Notes on a 63-residue minibinder against an MBL fold metallo-hydrolase

The target is an MBL fold metallo-hydrolase from Ktedonobacter sp. SOSP1-52, possibly one domain of the full protein. The site poses a mixed problem. Much of it is greasy, with strands rich in valine, isoleucine and phenylalanine that call for dry, well-filled contacts. Around and between these strands lie charged side chains of both signs, a few hydroxyls, and stretches of backbone that can hydrogen-bond. A binder has to cover the grease without burying a charge against its like. All structures and outcomes here are computed: a structure prediction model's interface score decides each label, and no assay stands behind any of them.

Target sequence: MPVSSSPNLERAGLDPANIDIVFFTHMHSDHVNGAVREVNGELVLTFPNARYLVRSAEWHRFDNQPESRASVADALNLLEHRIEFAEEGEYIVPGVRVLATPGHTAGHASLLVTAGEERVIILGDIFHSAVQIEHPEWTNSLDSGDPEQAKVTRRQMLQELARPSTTGVATHVANSVFMKVEAAHSGFRLLER

Starting binder sequence: MTADEAFERLKRLASEAYDVPVLPPDEEVEGEPRAIIVPEPDGVMIFLLPDGRILIAERRPPR

The predicted pose of the binder on its target:
């Protein structure tokens, strides 16, 4: 048995052709790589029948960033006639709304998922480590777009995460991918599960 | 494989991977599945299912 394996679609027998939507929070190569794969030396879209959604500002930032464009050029070429734009406040399906969360990249977006009273926010790369919950002003080179905007976005999103019945989802922040944030006297803190 | 079978396999995949919050559906979704994938680094994918559940699954890279 694999020591640290996690399930994947192919091991479960799931068909990528049945995926309806791929949403990009932003288009750095480490996120885009989840939507492409190599078959017989050719790069193809992993989900052949899906709609591919991103904020227009994210797609178009490559117009002025030739080195960034080069880093994902093959994927952009595959997506050129497939990409659709989803903007702040838009519902991509009922209950799933786009939030503009710029900073990490100019076109970065998150998703707000609501069901009944529950709220879940798919954050993307707003936070890079758990310490940024208490210190949203701390930045590093990973905020390659606009570090000052990224700080503003972190502060705004902490207010949203601290609202009742709200859970954040981020895969690079803490040991748990699901996080709860509460307001404190002069800031915010991560609640341990 | 039918759409229902694909969703049941996806549910089992998520139950094996992470402690996923389950959001009760407002209404049962009929017809075609509405799975949304949000790609993440290291082969991680977030699935948003039409019944309101959110599943976290990893794509294991080749060795």
């Amino acid at each position: 048995m694999p020591v640290s394996s996690s399930p994947n679609l192919e091991r479960a027998g799931l068909d990528p052709a049945n995926i309806d939507i791929v949403f990009f929070t932003h288009m750095h190569s480490d996120h885009v790589n989840g939507a492409v794969r190599e078959v017989n030396g050719e790069l193809v879209l992993t989900f052949p029948n899906a709609r591919y959604l991103v904020r227009s500002a994210e797609w178009h930032r490559f117009d002025n960033q030739p080195e960034s464009r080069a880093s994902v050029a093959d994927a952009l070429n595959l997506l050129e006639h497939r990409i659709e734009f989803a903007e702040e406040g838009e519902y991509i399906v009922p209950g799933v709304r786009v939030l503009a969360t710029p900073g990490h990249t100019a076109g970065h977006a998150s998703l707000l998922v609501t069901a009944g009273e529950e709220r879940v926010i798919i954050l993307g790369d707003i936070f890079h480590s758990a310490v940024q919950i208490e210190h949203p002003e701390w930045t590093n080179s990973l905020d390659s777009g606009d570090p000052e905007q990224a700080k503003v976005t972190r502060r705004q999103m902490l207010q949203e995460l601290a609202r009742p019945s709200t859970t954040g989802v981020a895969t690079h922040v803490a040991n748990s991918v699901f996080m709860k944030v509460e307001a404190a006297h002069s800031g915010f803190r991560l609640l341990e599960r | 494989m039918t759409a229902d079978e694909a969703f049941e396999r996806l549910k089992r995949l998520a139950s094996e991977a992470y402690d996923v919050p389950v959001l009760p559906p407002d209404e049962e979704v009929e017809g075609e599945p509405r799975a949304i994938i949000v790609p993440e680094p290291d082969g991680v994918m977030i699935f948003l299912l039409p019944d309101g559940r959110i599943l976290i699954a990893e794509r294991r890279p080749p060795r």

In the starting model, the binder's second strand runs along a target strand, with Ala35 and Ile37 making backbone hydrogen bonds to the target's Asp20, Ile21 and Phe23. Binder Leu23, Leu48 and Ile54 cover target residues such as Val113 and Val120, while the binder's first helix rests on the target's Asn8, Ala12 and Leu14. Each step below is compared with the reference, meaning the best design so far.

The first step is Val29Asn, in a binder loop. Val29 has no steady partner on the target, so a greasy side chain is doing little there. Val29Asn on the target: probable improvement. In the new model Asn29 rests against the target's Pro94 and hydrogen-bonds to the backbone of Gly95 and Thr114. The pose also shifts, so contacts elsewhere change too. A likely reason is that a polar amide can satisfy exposed backbone groups that valine cannot. Asn29 is carried forward.

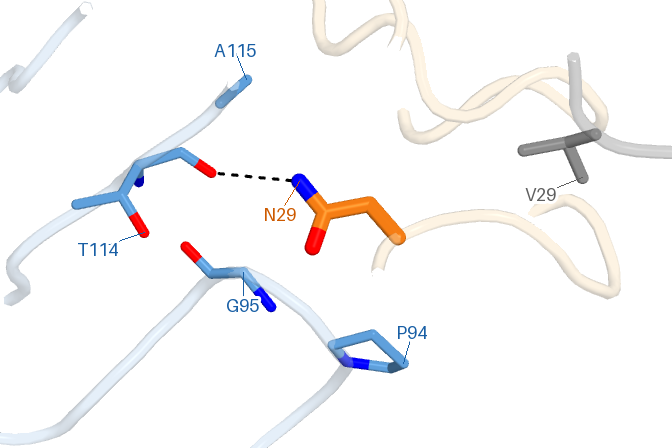
Close-up of Val29Asn with the old binder laid onto the new pose, old side chain gray, new one orange, and target residues Pro94, Gly95, Thr114 and Ala115 blue. Each close-up shows one of several predicted models, with close polar atoms joined by dashes; the discussion ignores those that don't recur across predictions.

The next step joins two changes, Pro24Glu/Arg59His. Pro24, in a loop of the binder, covers the target's Ala115 and Glu118. Arg59, on the fourth strand, sits near the target's Arg11, a pairing of like charges. Our model suggests that Pro24Glu/Arg59His strongly hinders recognition of the target. The complex no longer settles into a placement that can be trusted, so there are no new contacts to read. Glu24 would bring a negative charge close to the target's Glu118, which may contribute, but the two changes are not separated. The reference keeps Pro24 and Arg59.

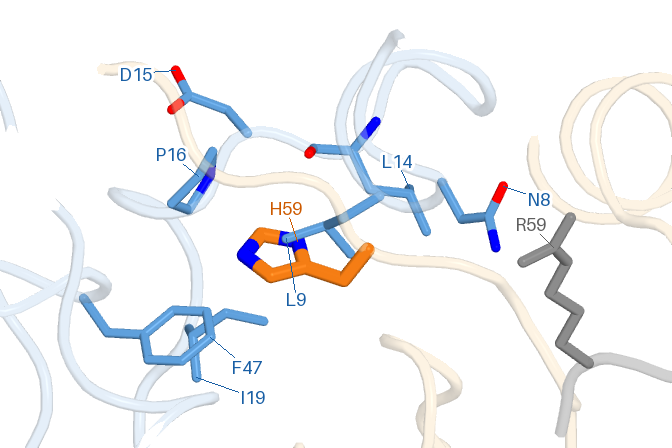
Close-up of Arg59His, the variant laid onto the earlier design's pose, with target residues Asn8, Leu9, Leu14, Asp15, Pro16, Ile19 and Phe47.

Now Pro21Ile/Gly43Glu. Pro21 lies on the binder's first strand against the target's Phe178, and Gly43, in a loop, has no steady partner. Shown here is the binder carrying Pro21Ile/Gly43Glu, which outperforms the running best in predicted binding of the target. Ile21 keeps the contact with Phe178, and Glu43 only grazes the target's Asn8 and Leu9. Binder Ile37 also gains contacts with the target's Leu9 and Val22. Isoleucine may suit this spot because it is greasy, like its partner, but the gain belongs to the pair. Both changes enter the reference.

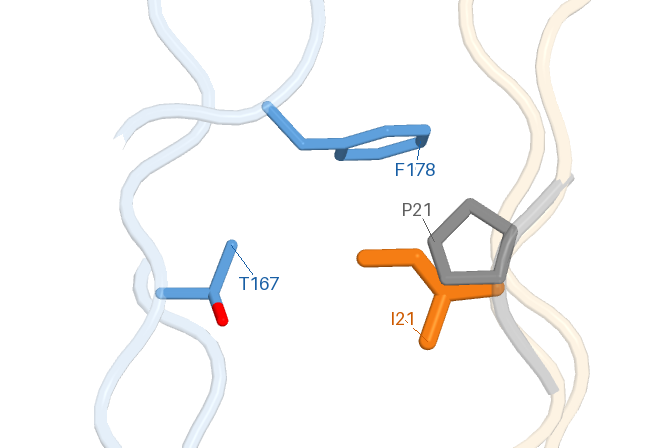
Close-up of Pro21Ile beside target residues Thr167 and Phe178.

Asp19Glu is tried alone. Asp19, on the binder's first strand, lies against the target's Val177 and Phe178. Asp19Glu on the target: probable wash. Glu19 keeps both neighbors and adds a contact and a hydrogen bond to the target's Ser176. The longer side chain plausibly explains the extra reach, yet the added bond brings no predicted advantage. Asp19 stays in the reference.

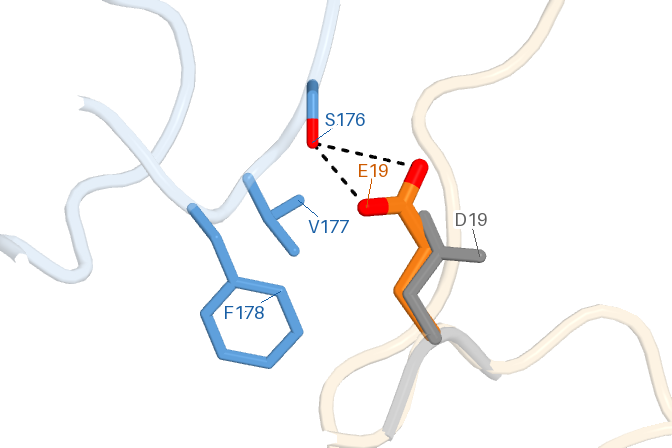
Close-up of Asp19Glu beside target residues Ser176, Val177 and Phe178.

The next step is Asp19Glu/Asp42Gly/Glu58Lys. Asp19 is as before. Asp42, in a loop, hydrogen-bonds to the target's His31 and Thr171 but sits near Asp125, another acid. Glu58, on the fourth strand, lies against the target's Val169, Val177 and Phe178. Our model suggests that this trio strongly hinders recognition of the target. No dependable pose emerges. Since Asp19Glu alone is neutral, the trouble seems to involve the other two changes or the combination, and the contacts do not say which. None of the three is carried forward.

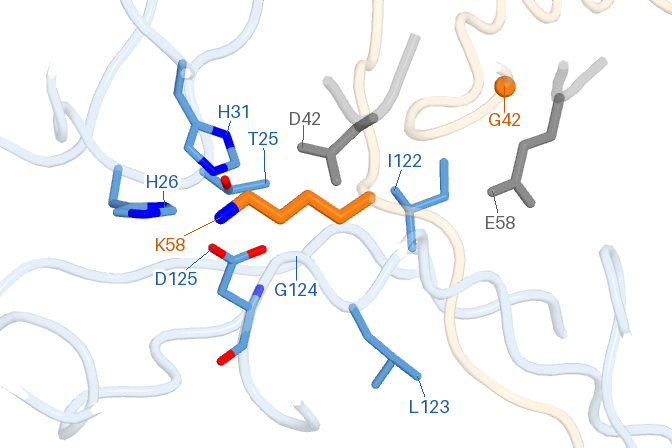
Close-up of Glu58Lys and Asp42Gly, the variant laid onto the earlier design's pose, with target residues Thr25, His26, His31, Ile122, Leu123, Gly124 and Asp125.

Leu23Val/Pro24Gln/Glu40Asp follows. Leu23, on the first strand, covers the target's Ala115 and Val120. Pro24 covers Ala115 and Glu118. Glu40, on the second strand, lightly touches the target's Asp30, His31 and Gly34. Shown here is the binder carrying all three, which underperforms the running best by a wide margin in predicted binding. Val23 loses Val120, Gln24 hardly meets Ala115, and binder Asp26 loses its hydrogen bond to the backbone of Gly116. Asp40, by contrast, gains a contact with His31 and a hydrogen bond to Thr171. Lost greasy cover around Ala115 and Val120 is a plausible cause, though no single change can be blamed. The reference is unchanged.

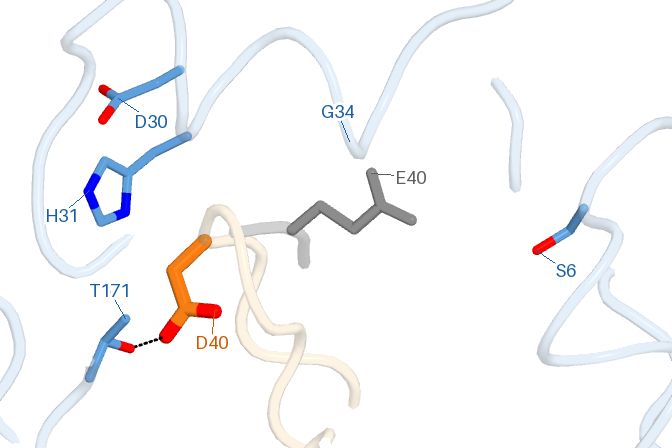
Close-up of Glu40Asp beside target residues Ser6, Asp30, His31, Gly34 and Thr171.

Next is Tyr18Leu. Tyr18, at the start of the binder's first strand, makes only faint contact with the target's Asn8 and Leu9. Tyr18Leu on the target: probable impairment, and a large one. The model finds no placement it can stand behind. Leucine is greasy but not aromatic, so the ring may matter here, although the faint contacts of Tyr18 do not explain so large a loss. Tyr18 stays.

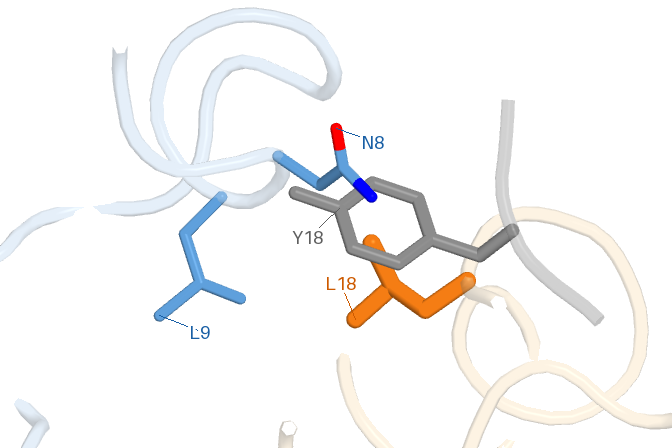
Close-up of Tyr18Leu beside target residues Asn8 and Leu9.

The same position is then tested with Tyr18Phe, which keeps the ring and drops the hydroxyl. Our model suggests that Tyr18Phe does not affect recognition of the target. Phe18 rests on Asn8, while a few contacts elsewhere fade, including that of binder Arg9 with the target's Leu14. The hydroxyl appears dispensable. Tyr18 remains in the reference.

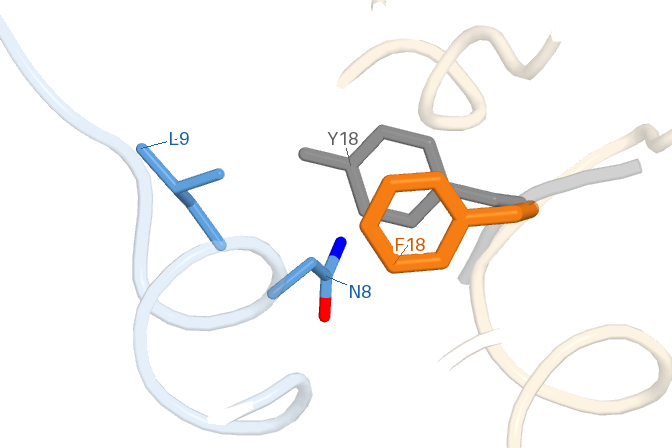
Close-up of Tyr18Phe beside target residues Asn8 and Leu9.

Ala17Glu moves to the end of the binder's first helix. Ala17 has no steady partner, but the target's Arg11 is within reach of a longer side chain. Shown here is the binder carrying Ala17Glu, which matches the running best in predicted binding of the target. Glu17 forms a salt bridge with Arg11, as opposite charges allow. Some greasy contacts of binder Ile37 and Val38 disappear, which may offset it. Ala17 is kept for now.

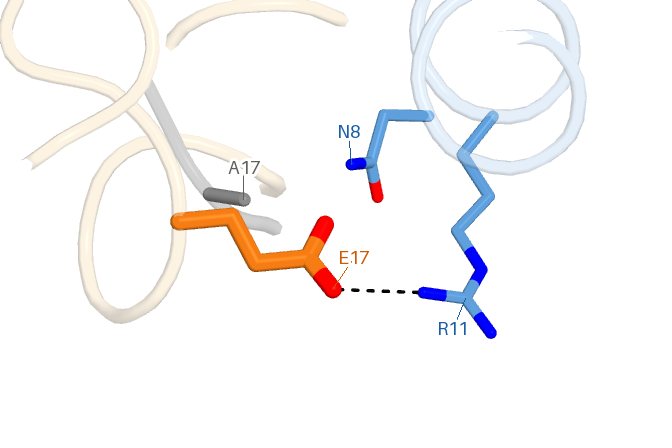
Close-up of Ala17Glu beside target residues Asn8 and Arg11.

The next step is Asn29Asp/Glu40Asp/Ile54Leu. Asn29 holds the backbone of the target's Gly95 and Thr114 and rests on Pro94. Glu40 lightly touches Asp30, His31 and Gly34, and Ile54, on the fourth strand, covers Gly95 and Val113. Asn29Asp/Glu40Asp/Ile54Leu on the target: probable impairment, again large. Asp29 has no steady contact, Leu54 only brushes Val113 and Thr114, and Asp40 sits against His31 and Thr171. The loss of Asn29's hydrogen bonds is a plausible part of the cause, but the three changes are not separated. None is kept.

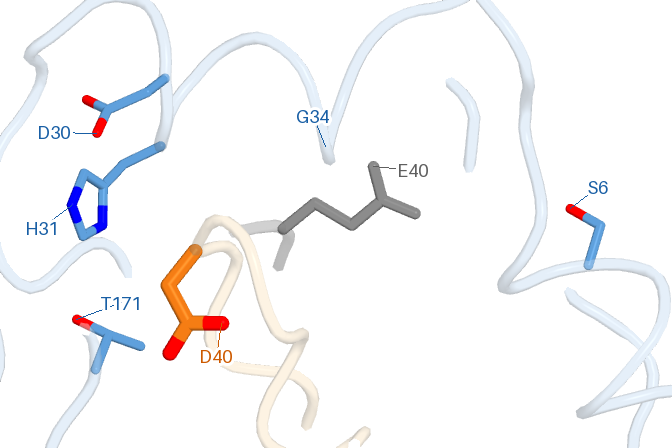
Close-up of Glu40Asp beside target residues Ser6, Asp30, His31, Gly34 and Thr171.

Glu32Arg reverses a charge in a binder loop where Glu32 has no steady partner. Our model suggests that Glu32Arg does not affect recognition of the target. Arg32 forms a salt bridge with the target's Asp20, a natural match of charge, while binder Arg9 loses Leu14 and binder Leu48 loses Pro94. Those losses may cancel the gain. Glu32 stays.

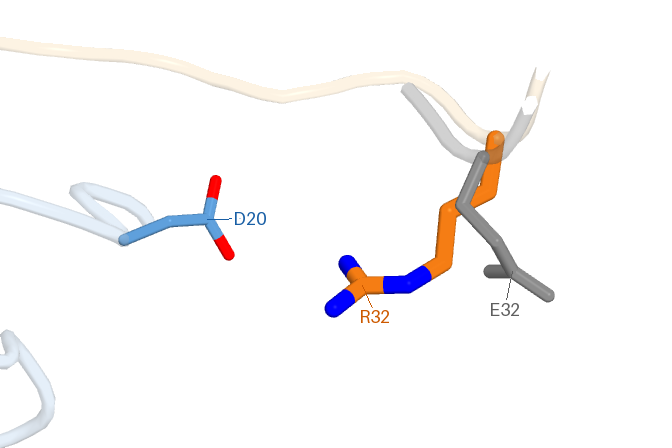
Close-up of Glu32Arg beside target residue Asp20.

Tyr18Gln/Val38Leu/Glu40His comes next. Tyr18 and Glu40 make their usual light contacts, and Val38, on the second strand, lies against the target's Phe23. Shown here is the binder carrying these three changes, which falls far short of the running best in predicted binding. The pose shifts, and Gln18, Leu38 and His40 all lack steady contact. Binder Pro24 and Asp26 also lose their hold near Ala115 and Gly116. Gln18 removes the aromatic ring, which may hurt, but its share cannot be isolated. The reference stands.

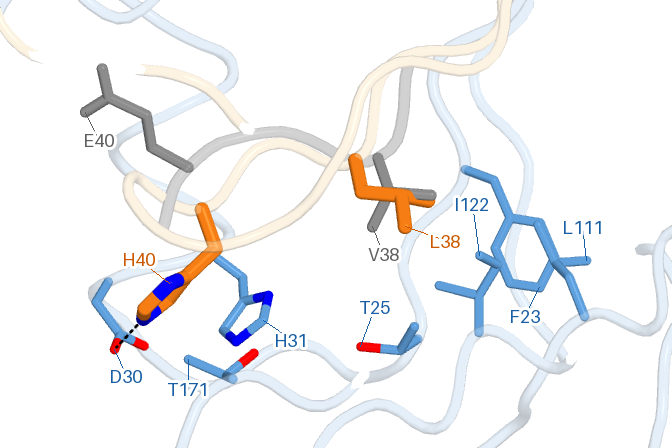
Close-up of Glu40His and Val38Leu beside target residues Phe23, Thr25, Asp30, His31, Leu111, Ile122 and Thr171.

Ala17Glu/Asp42Gly/Glu58Lys brings back three changes in a new grouping. In the reference Ala17 is idle, Asp42 bonds to His31 and Thr171 near Asp125, and Glu58 covers Val169, Val177 and Phe178. Ala17Glu/Asp42Gly/Glu58Lys on the target: probable improvement. Glu17 pairs with Arg11, Gly42 has no steady contact, and Lys58 lies against Val169, Thr171 and Val177 with a hydrogen bond to Thr171. Ala17Glu alone is neutral, and the other two changes fail alongside Asp19Glu, so the benefit belongs to this combination, and the contacts do not explain the contrast. All three changes enter the reference.

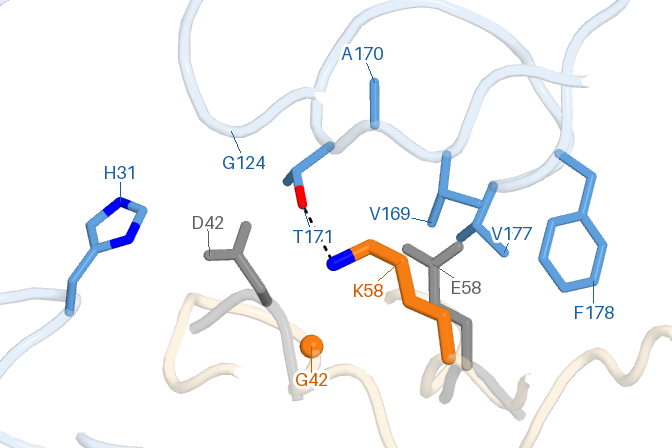
Close-up of Glu58Lys and Asp42Gly beside target residues His31, Gly124, Val169, Ala170, Thr171, Val177 and Phe178.

Tyr18Phe/Asp19Glu/Met45Leu is tried on the new reference. Tyr18 grazes Asn8, Asp19 lies on Val177 and Phe178, and Met45, on the third strand, covers the target's Leu9. Our model suggests that the trio does not affect recognition of the target. Phe18 rests on Asn8, Glu19 hydrogen-bonds to Ser176 and to the backbone of Val177, and Leu45 still covers Leu9. Each replacement keeps the character of the original: aromatic, acidic or greasy. The reference keeps its own residues.

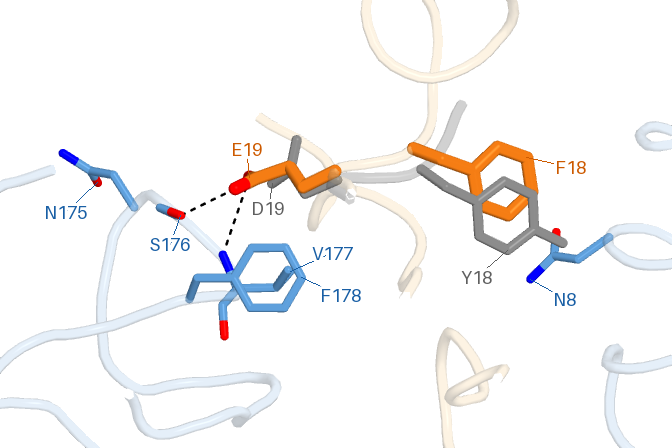
Close-up of Asp19Glu and Tyr18Phe beside target residues Asn8, Asn175, Ser176, Val177 and Phe178.

Then comes Phe47Tyr/Lys58Asn. Phe47, on the third strand, covers the target's Leu14, and Lys58 has the contacts just described. Shown here is the binder carrying both changes, which underperforms the running best by a wide margin in predicted binding. No reliable pose remains. Tyr47 would put a hydroxyl near a greasy partner, and Asn58 is shorter and uncharged; either may contribute. Phe47 and Lys58 stay.

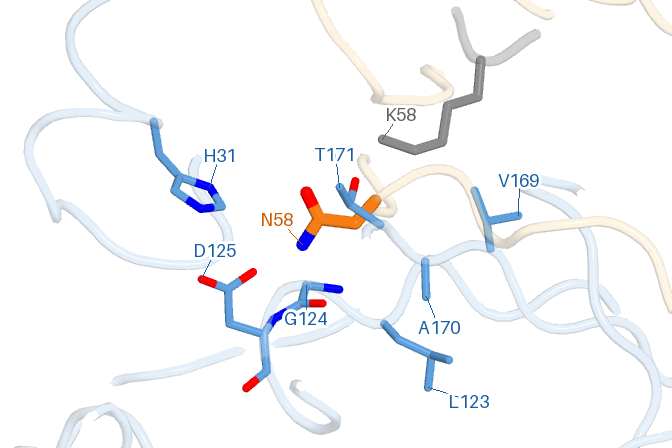
Close-up of Lys58Asn, the variant laid onto the earlier design's pose, with target residues His31, Leu123, Gly124, Asp125, Val169, Ala170 and Thr171.

Asp19Glu is tested alone once more, now on the newer reference, where Asp19 still lies on Val177 and Phe178. Asp19Glu on the target: probable wash. Glu19 again gains Ser176, by contact and hydrogen bond, and bonds to the backbone of Val177. As before, more bonds bring no predicted gain, and Asp19 is retained.

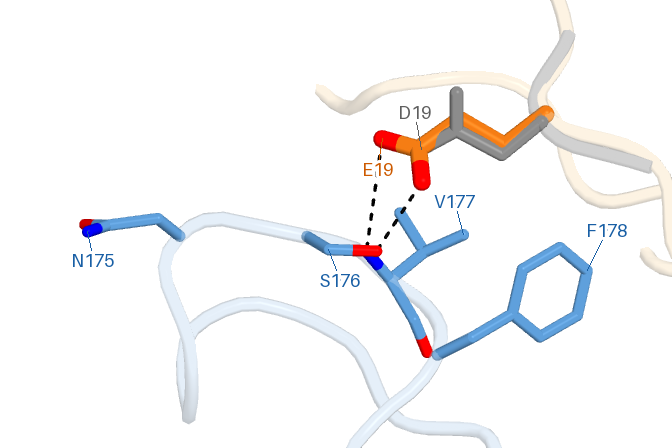
Close-up of Asp19Glu beside target residues Asn175, Ser176, Val177 and Phe178.

The overall best is therefore the reference carrying Ala17Glu, Pro21Ile, Val29Asn, Asp42Gly, Gly43Glu and Glu58Lys. It is predicted to be far better than the starting design, with a confidently modelled interface.

Final binder sequence: MTADEAFERLKRLASEEYDVIVLPPDEENEGEPRAIIVPEPGEVMIFLLPDGRILIAKRRPPR

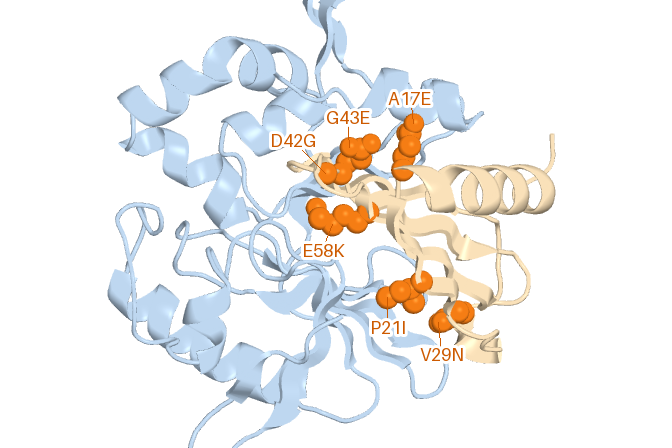
The whole final complex, target pale blue and binder pale orange, with the side chains that differ from the start as orange spheres.

What this target wants, as far as the predictions show, is a greasy core with polar groups placed at particular spots. The binder's second strand carries the center, where Ala35 and Ile37 pair with the target's backbone and Ile36 covers Ile21, Ile92 and Val93. Greasy side chains are favored at positions 21, 23, 47, 54 and 56, and Pro24 fits over Ala115 and Glu118. Position 29 favors asparagine, the one gain here that rests on a single change. Position 18 seems to need an aromatic ring, since phenylalanine matches tyrosine and leucine fails alone. Position 19 accepts either acid in the present design. Glutamate at 17 suits Arg11 but adds nothing measurable by itself, and lysine at 58 is favored only together with Glu17 and Gly42.

The predictions advise against an acid or a glutamine at 24, a trimmed side chain at 23, aspartate at 29 and tyrosine at 47, though each of these is seen only in company. Aspartate and histidine at 40 also appear only in failing groups, so glutamate is the cautious choice. The broader lesson is that an extra salt bridge or hydrogen bond at the rim often leaves the prediction where it was, while disturbing the greasy contacts or the aromatic at 18 tends to coincide with large losses.